The target was GroES, the co-chaperonin that caps the GroEL protein-folding chamber, here from a candidate-phylum bacterium. Its site combined several short strands with loops rich in aspartate and glutamate, and the binder was an antibody Fv.

Target sequence: MAQSEIRPLGNRVLVKPHDEEDTIAGGLLVPPSASDDKRPAIGEVLKLGIGKDKDGKPVVFQVKTGDTIYFKKYSPEEVEIDGEKFLILDADDILAVIK

Starting design: VH: QVQLKESGPGLVAPSQSLSITCTVSGFSVEFTKISWIRQPPGKGLEWLGVILSFDKTIYNSAFLSRLSISKDNSKSQVFLKMNSLQTDDTAIYYCVRRTMFGRAVWGAGTTVTVSS VL: DVLMTQTPLSLPVSLGDQASISCRSSQSLLGLYGDNRLEWYLQKPGQSPQLLIYKASNRASGVPDRFSGSGSGTDFTLKINRVEAEDLGLYYCFQSLGNPRTFGGGTKLEIK

This is the structural model for those sequences.
């Protein structure tokens, strides 16, 4: 399966972003916002990067597969595979883990 | 090439249970949303429920007590189970892939007839 | 439940005419992220439904330019410019904001 074959490299994570339906079903309160541009992006970590970071050290992550995260909205690289949207995100752009 | 194929029992006696399997290809079922929709003969479309990308389900409240949707990612399959069938449950049953972009791809459907 | 009312129920047209189908919802379909959660489907005889329009106005891949969707909130319209024979069938609107998700009652497009 093409989606299951993606593995991020280095200090990156693969994220499945939430749309409105996912957010509502997850029970997350979406506060009234003056601007959609200021709302953090939400998604689920699918895979952790492998290998070494930019400094040649083994990557260490503060998140794990299955975590729901808030992250910087405009930093990810988008990947569309078979009509599904995925994100490759620098782990440094993760803002919080939601449990 | 995205494909969905429903496989069901065809004929079911009243009061029995229905199990339909949606086998998908061309995408990972793990990260996609699959809806179940039915169409009684000569009638419109009725939404039954959806399994979301993270295994959460939403059911039509009219079916909540007798309907379940589940999936097996390793087999690329999504399952519909419905209990306590009656003759008005006779319909074509569809599985439908819905993407985050609001797109939809339908299976060809499988006909289920509930009759003694 | 969100009630979806389609008009007309039957729409006879001549080839080349413009056709217009209305869909009204009992609640606003404008989602939290500013998109209308409204889709249009065509079901040709003997086939499963196919998506024409999503988010009220976006044409699905492979759908000809003669199909257009418009509207917001509770009132939506599907227009077909220059109806062709392949456009025959049942048209449904569908909302994915409320629970349950609901379809309109359908509009039969017939060549007359």

The prefixes H: and L: mark the antibody's heavy and light chains, each numbered sequentially, and unprefixed residues belong to the target. Nothing was measured: the structures were predictions, and each edit's effect was inferred from a computed score for the interface. Every mutant was built on the reference, the best design up to that point, and compared with it.

The first mutant was H:Thr99Arg, in CDR-H3, where the threonine rested against Gly83 and Glu84. It was predicted to bind far more weakly and had no reliable pose. Arginine might seem a natural partner for Glu84, but it was probably too large for a spot so close to the target's backbone.

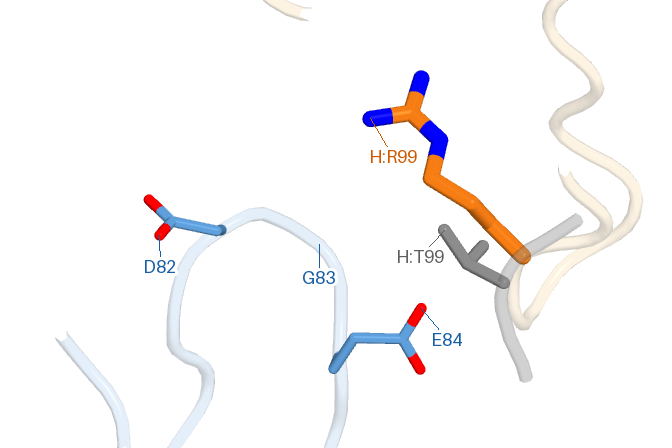
H:Thr99Arg beside Asp82, Gly83 and Glu84, with the old side chain in gray, the new one in orange and target residues in blue. Only one of the repeated predictions is pictured each time, with dashes for its possible hydrogen bonds; the text goes by what most predictions agree on, which may be fewer bonds.

Next came H:Thr32Tyr + H:Arg97Tyr + L:Leu32Lys. H:Thr32 had hydrogen-bonded to Glu84, while H:Arg97 formed a salt bridge with Glu84 and a hydrogen bond to the Asp82 backbone. L:Leu32 had touched Glu20 and Ile24, bonding to the former through its backbone. The mutant ranked far lower and could not be placed with confidence. Losing the arginine's charge pairing was a plausible cause, though no edit was tested separately.

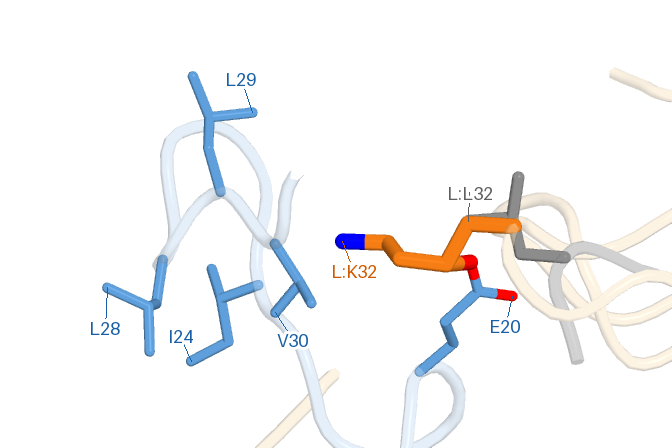
L:Leu32Lys with Glu20, Ile24, Leu28, Leu29 and Val30.

H:Arg98Lys changed a CDR-H3 residue that only grazed Glu84. Predicted affinity stayed about the same, and the edit was not kept. Lysine made the same marginal contact and preserved the positive charge, although the hydrogen bond from L:Tyr33 to Thr23 disappeared.

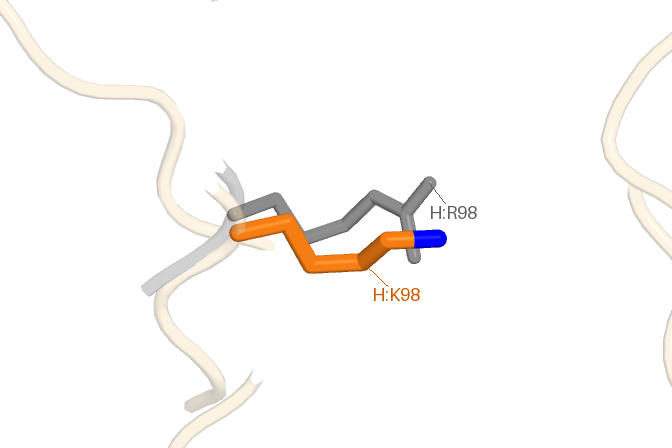
H:Arg98Lys, with no target residue near enough to be drawn.

In H:Ser28Gln + H:Lys56Gln + L:Gly31Tyr, the serine had brushed Met1, the lysine had lain against Ala25 and Gly26, and the glycine had just reached Glu20. This combination was far inferior by the score, and its docking was uncertain. A tyrosine in place of glycine may have crowded the loop around Glu20, but the other edits could also have contributed.

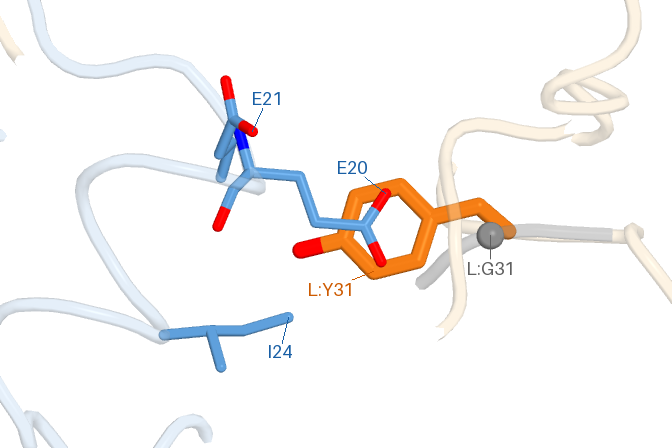
L:Gly31Tyr laid onto the reference pose, near Glu20, Glu21 and Ile24.

H:Lys33Leu replaced a CDR-H1 lysine that formed salt bridges with Asp19, Glu21 and Asp22. Predicted affinity decreased sharply, and no convincing complex emerged. Leucine offered those carboxylates neither charge nor hydrogen bonds, which likely explained the drop.

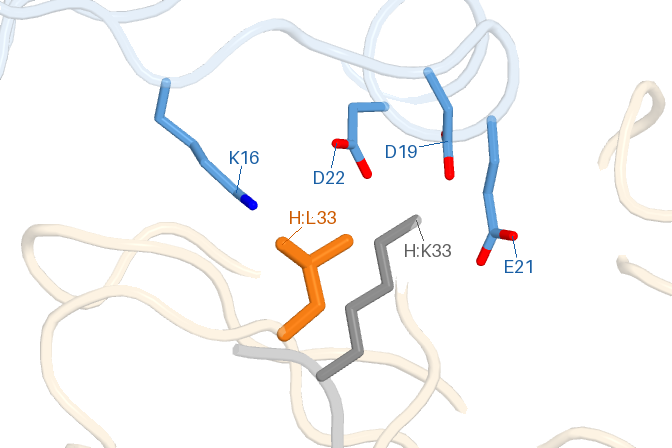
H:Lys33Leu among Lys16, Asp19, Glu21 and Asp22.

L:Gly31Glu returned to the CDR-L1 glycine at the edge of Glu20. It was predicted to impair binding severely, leaving no trustworthy pose. Repulsion from Glu20 was one possibility. Since the tyrosine-containing mutant had also fared badly, the loop may simply have needed glycine's small size or flexibility.

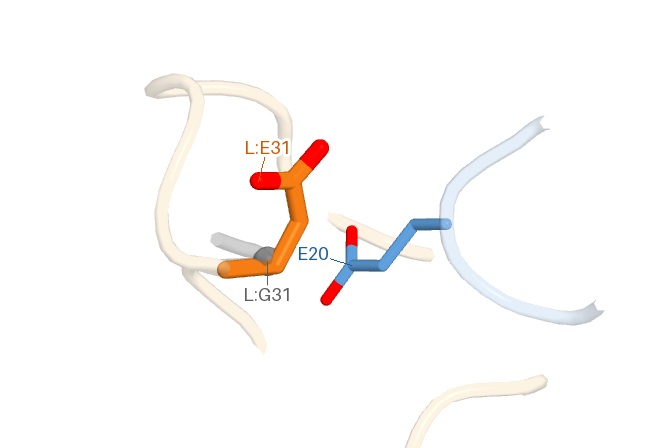
L:Gly31Glu laid onto the reference pose, next to Glu20.

H:Lys56Leu altered the CDR-H2 residue lying on Ala25 and Gly26. The mutant ranked about level with the reference and was set aside. Leucine still touched Ala25, while the bond between L:Tyr33 and Thr23 was lost. In this pose, the lysine's charge seemed to matter little.

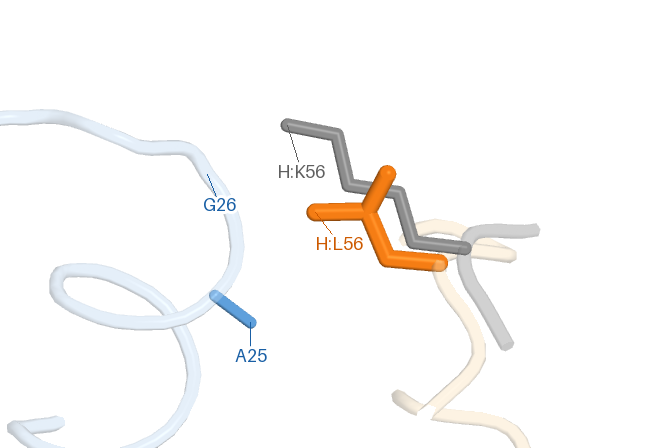
H:Lys56Leu alongside Ala25 and Gly26.

H:Arg98Met revisited the arginine that skimmed Glu84. This mutant was predicted to bind much more weakly, and its position on the target was unresolved. So faint a contact did not explain the result. Because lysine had been tolerated, positive charge probably mattered here, either for attraction to the acidic site or for the shape of CDR-H3.

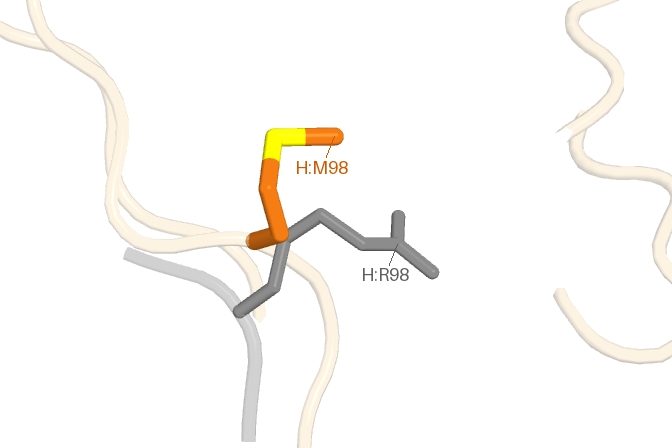
H:Arg98Met, with no target residue within drawing range.

H:Phe54His swapped the CDR-H2 ring that sat against Lys16, His18 and Glu44. It ranked far lower, with no dependable binding mode. Histidine is smaller and more polar, so it may have been a poor substitute for a hydrophobic ring covering this surface.

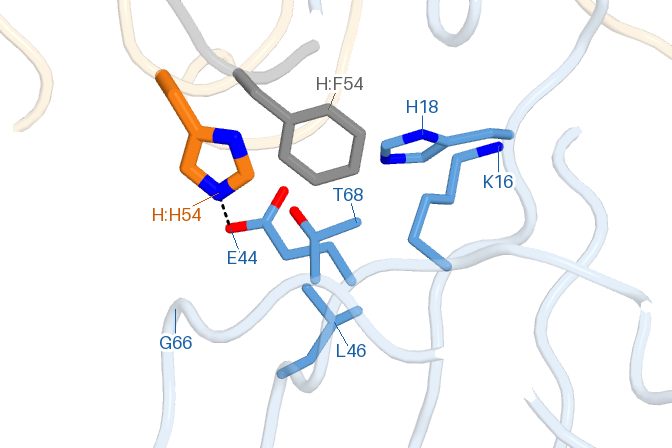
H:Phe54His with Lys16, His18, Glu44, Leu46, Gly66 and Thr68.

H:Arg98Tyr + H:Thr99Gly + H:Met100Leu rewrote the middle of CDR-H3. The arginine had been close to Glu84, the threonine on Gly83 and Glu84, and the methionine against Pro17, Asp19 and Lys85. Predicted affinity fell steeply, and no pose could be trusted. This fitted a need for positive charge at H:98, without clearing the other edits.

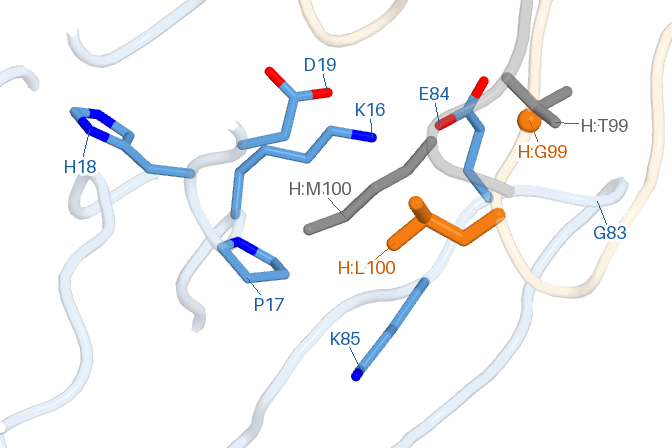
H:Met100Leu and H:Thr99Gly, with Lys16 through Asp19 and Gly83 through Lys85.

H:Ser28Gln was then tried alone, at the CDR-H1 position that lightly touched Met1. Predicted binding was essentially unchanged, and the reference stood. Glutamine brushed Gln3 instead, suggesting a permissive spot on the rim and an unlikely sole cause of the earlier combination's decline.

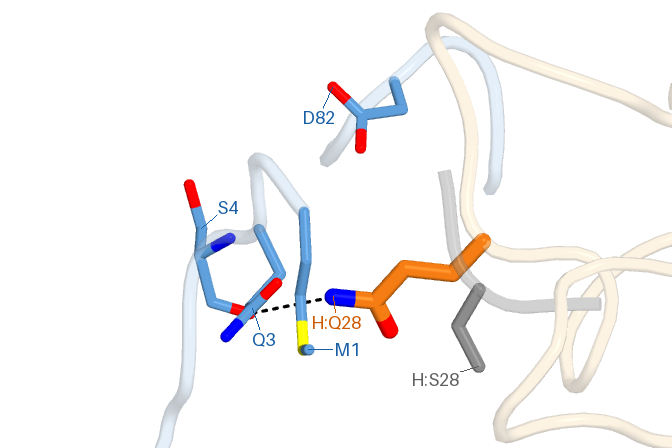
H:Ser28Gln near Met1, Gln3, Ser4 and Asp82.

H:Thr99Asp gave the threonine on Gly83 and Glu84 a different replacement. It was comparable by the score and was not adopted. Aspartate touched the same residues more lightly. That a short acid was tolerated beside Glu84, while arginine was not, suggested that size mattered more than charge.

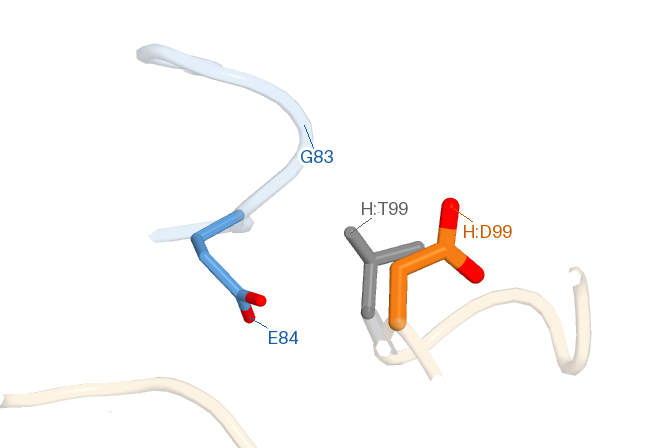
H:Thr99Asp next to Gly83 and Glu84.

H:Phe27Gly removed a CDR-H1 ring that made only glancing contact with Asp82. The mutant was predicted to bind more tightly and became the reference. Glycine remained just within reach of Asp82, and H:Arg97 lost its salt bridge to Glu84. These contacts did not account for the gain, though a more flexible CDR-H1 might have settled more easily against the target.

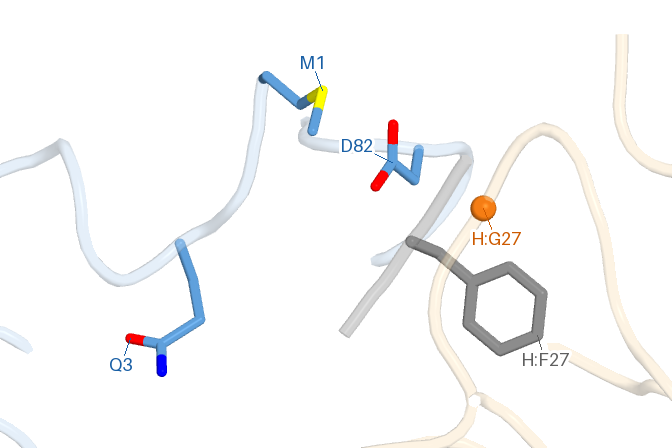
H:Phe27Gly with Met1, Gln3 and Asp82.

On that background came H:Met100Ala + H:Phe101Thr + L:Leu32Val. The methionine had contacted Pro17, Asp19 and Lys85, with a backbone hydrogen bond to Glu84. The phenylalanine had covered Glu80 and Gly83 through Lys85, and the leucine had touched Glu20 and Ile24. The mutant ranked about the same and was not carried forward.

Alanine made no lasting contact, threonine hydrogen-bonded to the Gly83 backbone, and valine kept the Glu20 contacts while trading Ile24 for Val30. H:Arg97 regained its salt bridge and H:Thr32 settled on Glu84, but H:Arg103 lost its bridge to Glu80. Gains and losses may have cancelled out.

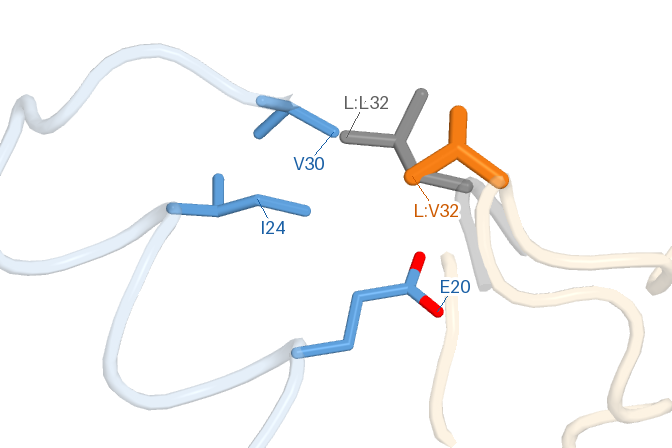
L:Leu32Val with Glu20, Ile24 and Val30.

H:Leu52Gln + H:Met100Glu + L:Leu32Ile changed the same methionine and light-chain leucine, plus a CDR-H2 leucine resting on Glu21. Predicted affinity increased, and all three edits entered the reference.

Glutamine lightly touched Glu21, Asp22 and Thr23, isoleucine held on to Glu20, and glutamate lay against Asp19 despite their like charges. The pose also shifted. H:Phe31 left Lys16 and reached Lys47, while H:Phe54 left Lys16 and His18 for Leu46 and Thr65. The new seating of these rings may have supplied the benefit, but no single edit could be credited.

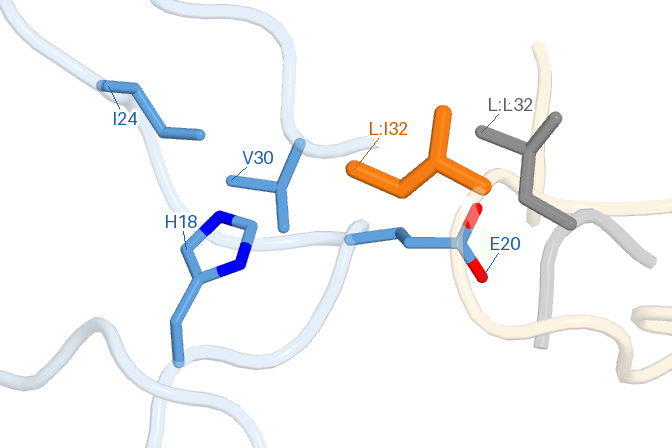
L:Leu32Ile with His18, Glu20, Ile24 and Val30.

H:Phe54Tyr added a hydroxyl to the ring now lying on Glu44, Leu46, Thr65 and Gly66. It was predicted to bind far more weakly. Tyrosine kept those neighbours and even hydrogen-bonded to the Val45 backbone, while L:Ile32 lost its packing against Glu20. The local contacts gave no clear explanation. Taken with the histidine result, this suggested that the position preferred a wholly nonpolar ring.

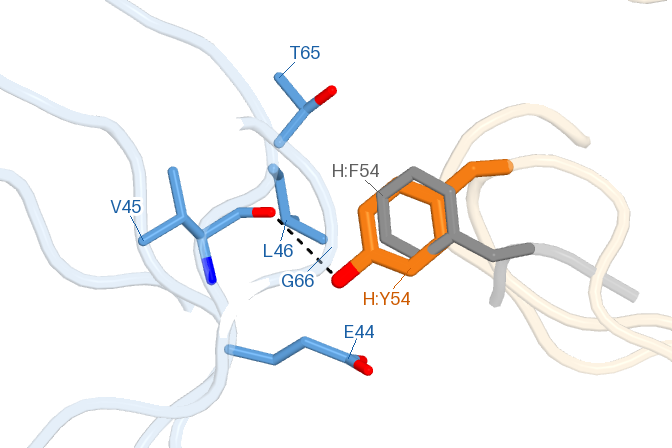
H:Phe54Tyr with Glu44, Val45, Leu46, Thr65 and Gly66.

L:Asp35Asn changed a CDR-L1 aspartate that had no persistent contact with the target. The edit was predicted to improve binding and was kept. Asparagine nestled against Glu20, hydrogen-bonding to it through both backbone and side chain, and also bonded to Lys38. Meanwhile, L:Ile32 and L:Leu97 lost contact with Glu20. Replacing a carboxylate with a similarly sized amide probably removed repulsion and supplied a donor that Glu20 could use.

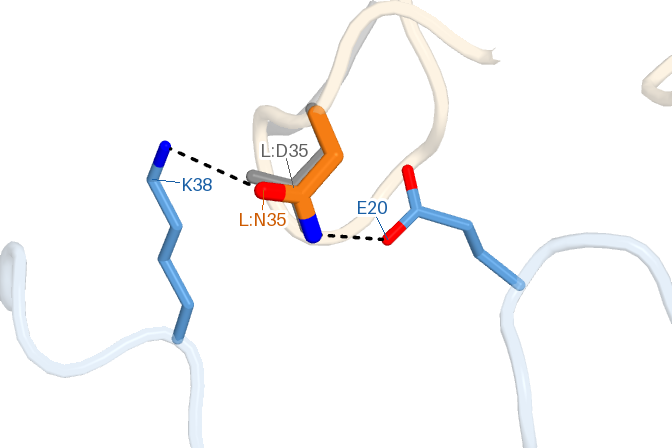
L:Asp35Asn with Glu20 and Lys38.

The best design overall therefore carried H:Phe27Gly + H:Leu52Gln + H:Met100Glu + L:Leu32Ile + L:Asp35Asn. It ranked far higher than the start, although its predicted interface was only moderately confident.

Final design: VH: QVQLKESGPGLVAPSQSLSITCTVSGGSVEFTKISWIRQPPGKGLEWLGVIQSFDKTIYNSAFLSRLSISKDNSKSQVFLKMNSLQTDDTAIYYCVRRTEFGRAVWGAGTTVTVSS VL: DVLMTQTPLSLPVSLGDQASISCRSSQSLLGIYGNNRLEWYLQKPGQSPQLLIYKASNRASGVPDRFSGSGSGTDFTLKINRVEAEDLGLYYCFQSLGNPRTFGGGTKLEIK

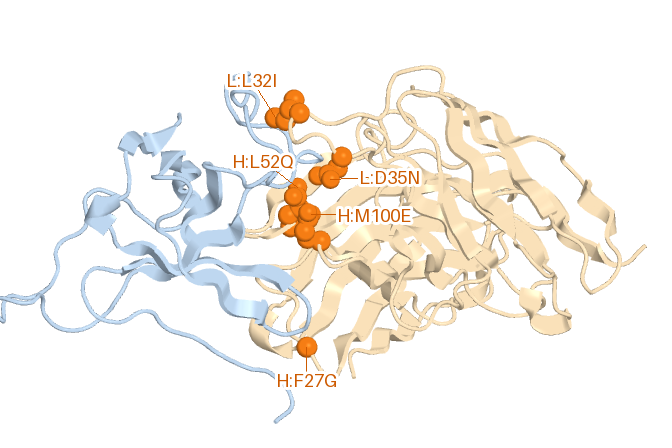
The whole final complex, with the target in pale blue, the binder in pale orange and side chains that differ from the start as orange spheres.

Above all, the predictions favored positive charges and hydrogen-bond donors facing the acidic loop from Asp19 to Asp22. In the final model, H:Lys33 paired with Glu21 and Asp22, H:Arg98 with Glu21, and L:Arg37 with Asp19 and Glu21, while a neutral amide at L:35 engaged Glu20 and Lys38. At the other acidic loop, H:Arg97 held Glu84 and the Asp82 backbone, beside a short side chain at H:99. Phenylalanines at H:31 and H:54 covered the strand surface around Leu46. Glycine was favored at H:27 and L:31, whereas H:28, H:56, H:100 and H:101 appeared more forgiving.

The changes to avoid, by these predictions, were removing the positive charge at H:33 or H:98, putting a large residue at H:99, making the H:54 ring polar, and placing acids near Glu20 at L:31 or L:35. Charge alone was an incomplete guide, since H:Glu100 was tolerated next to Asp19, and a new hydrogen bond did not always mean tighter predicted binding.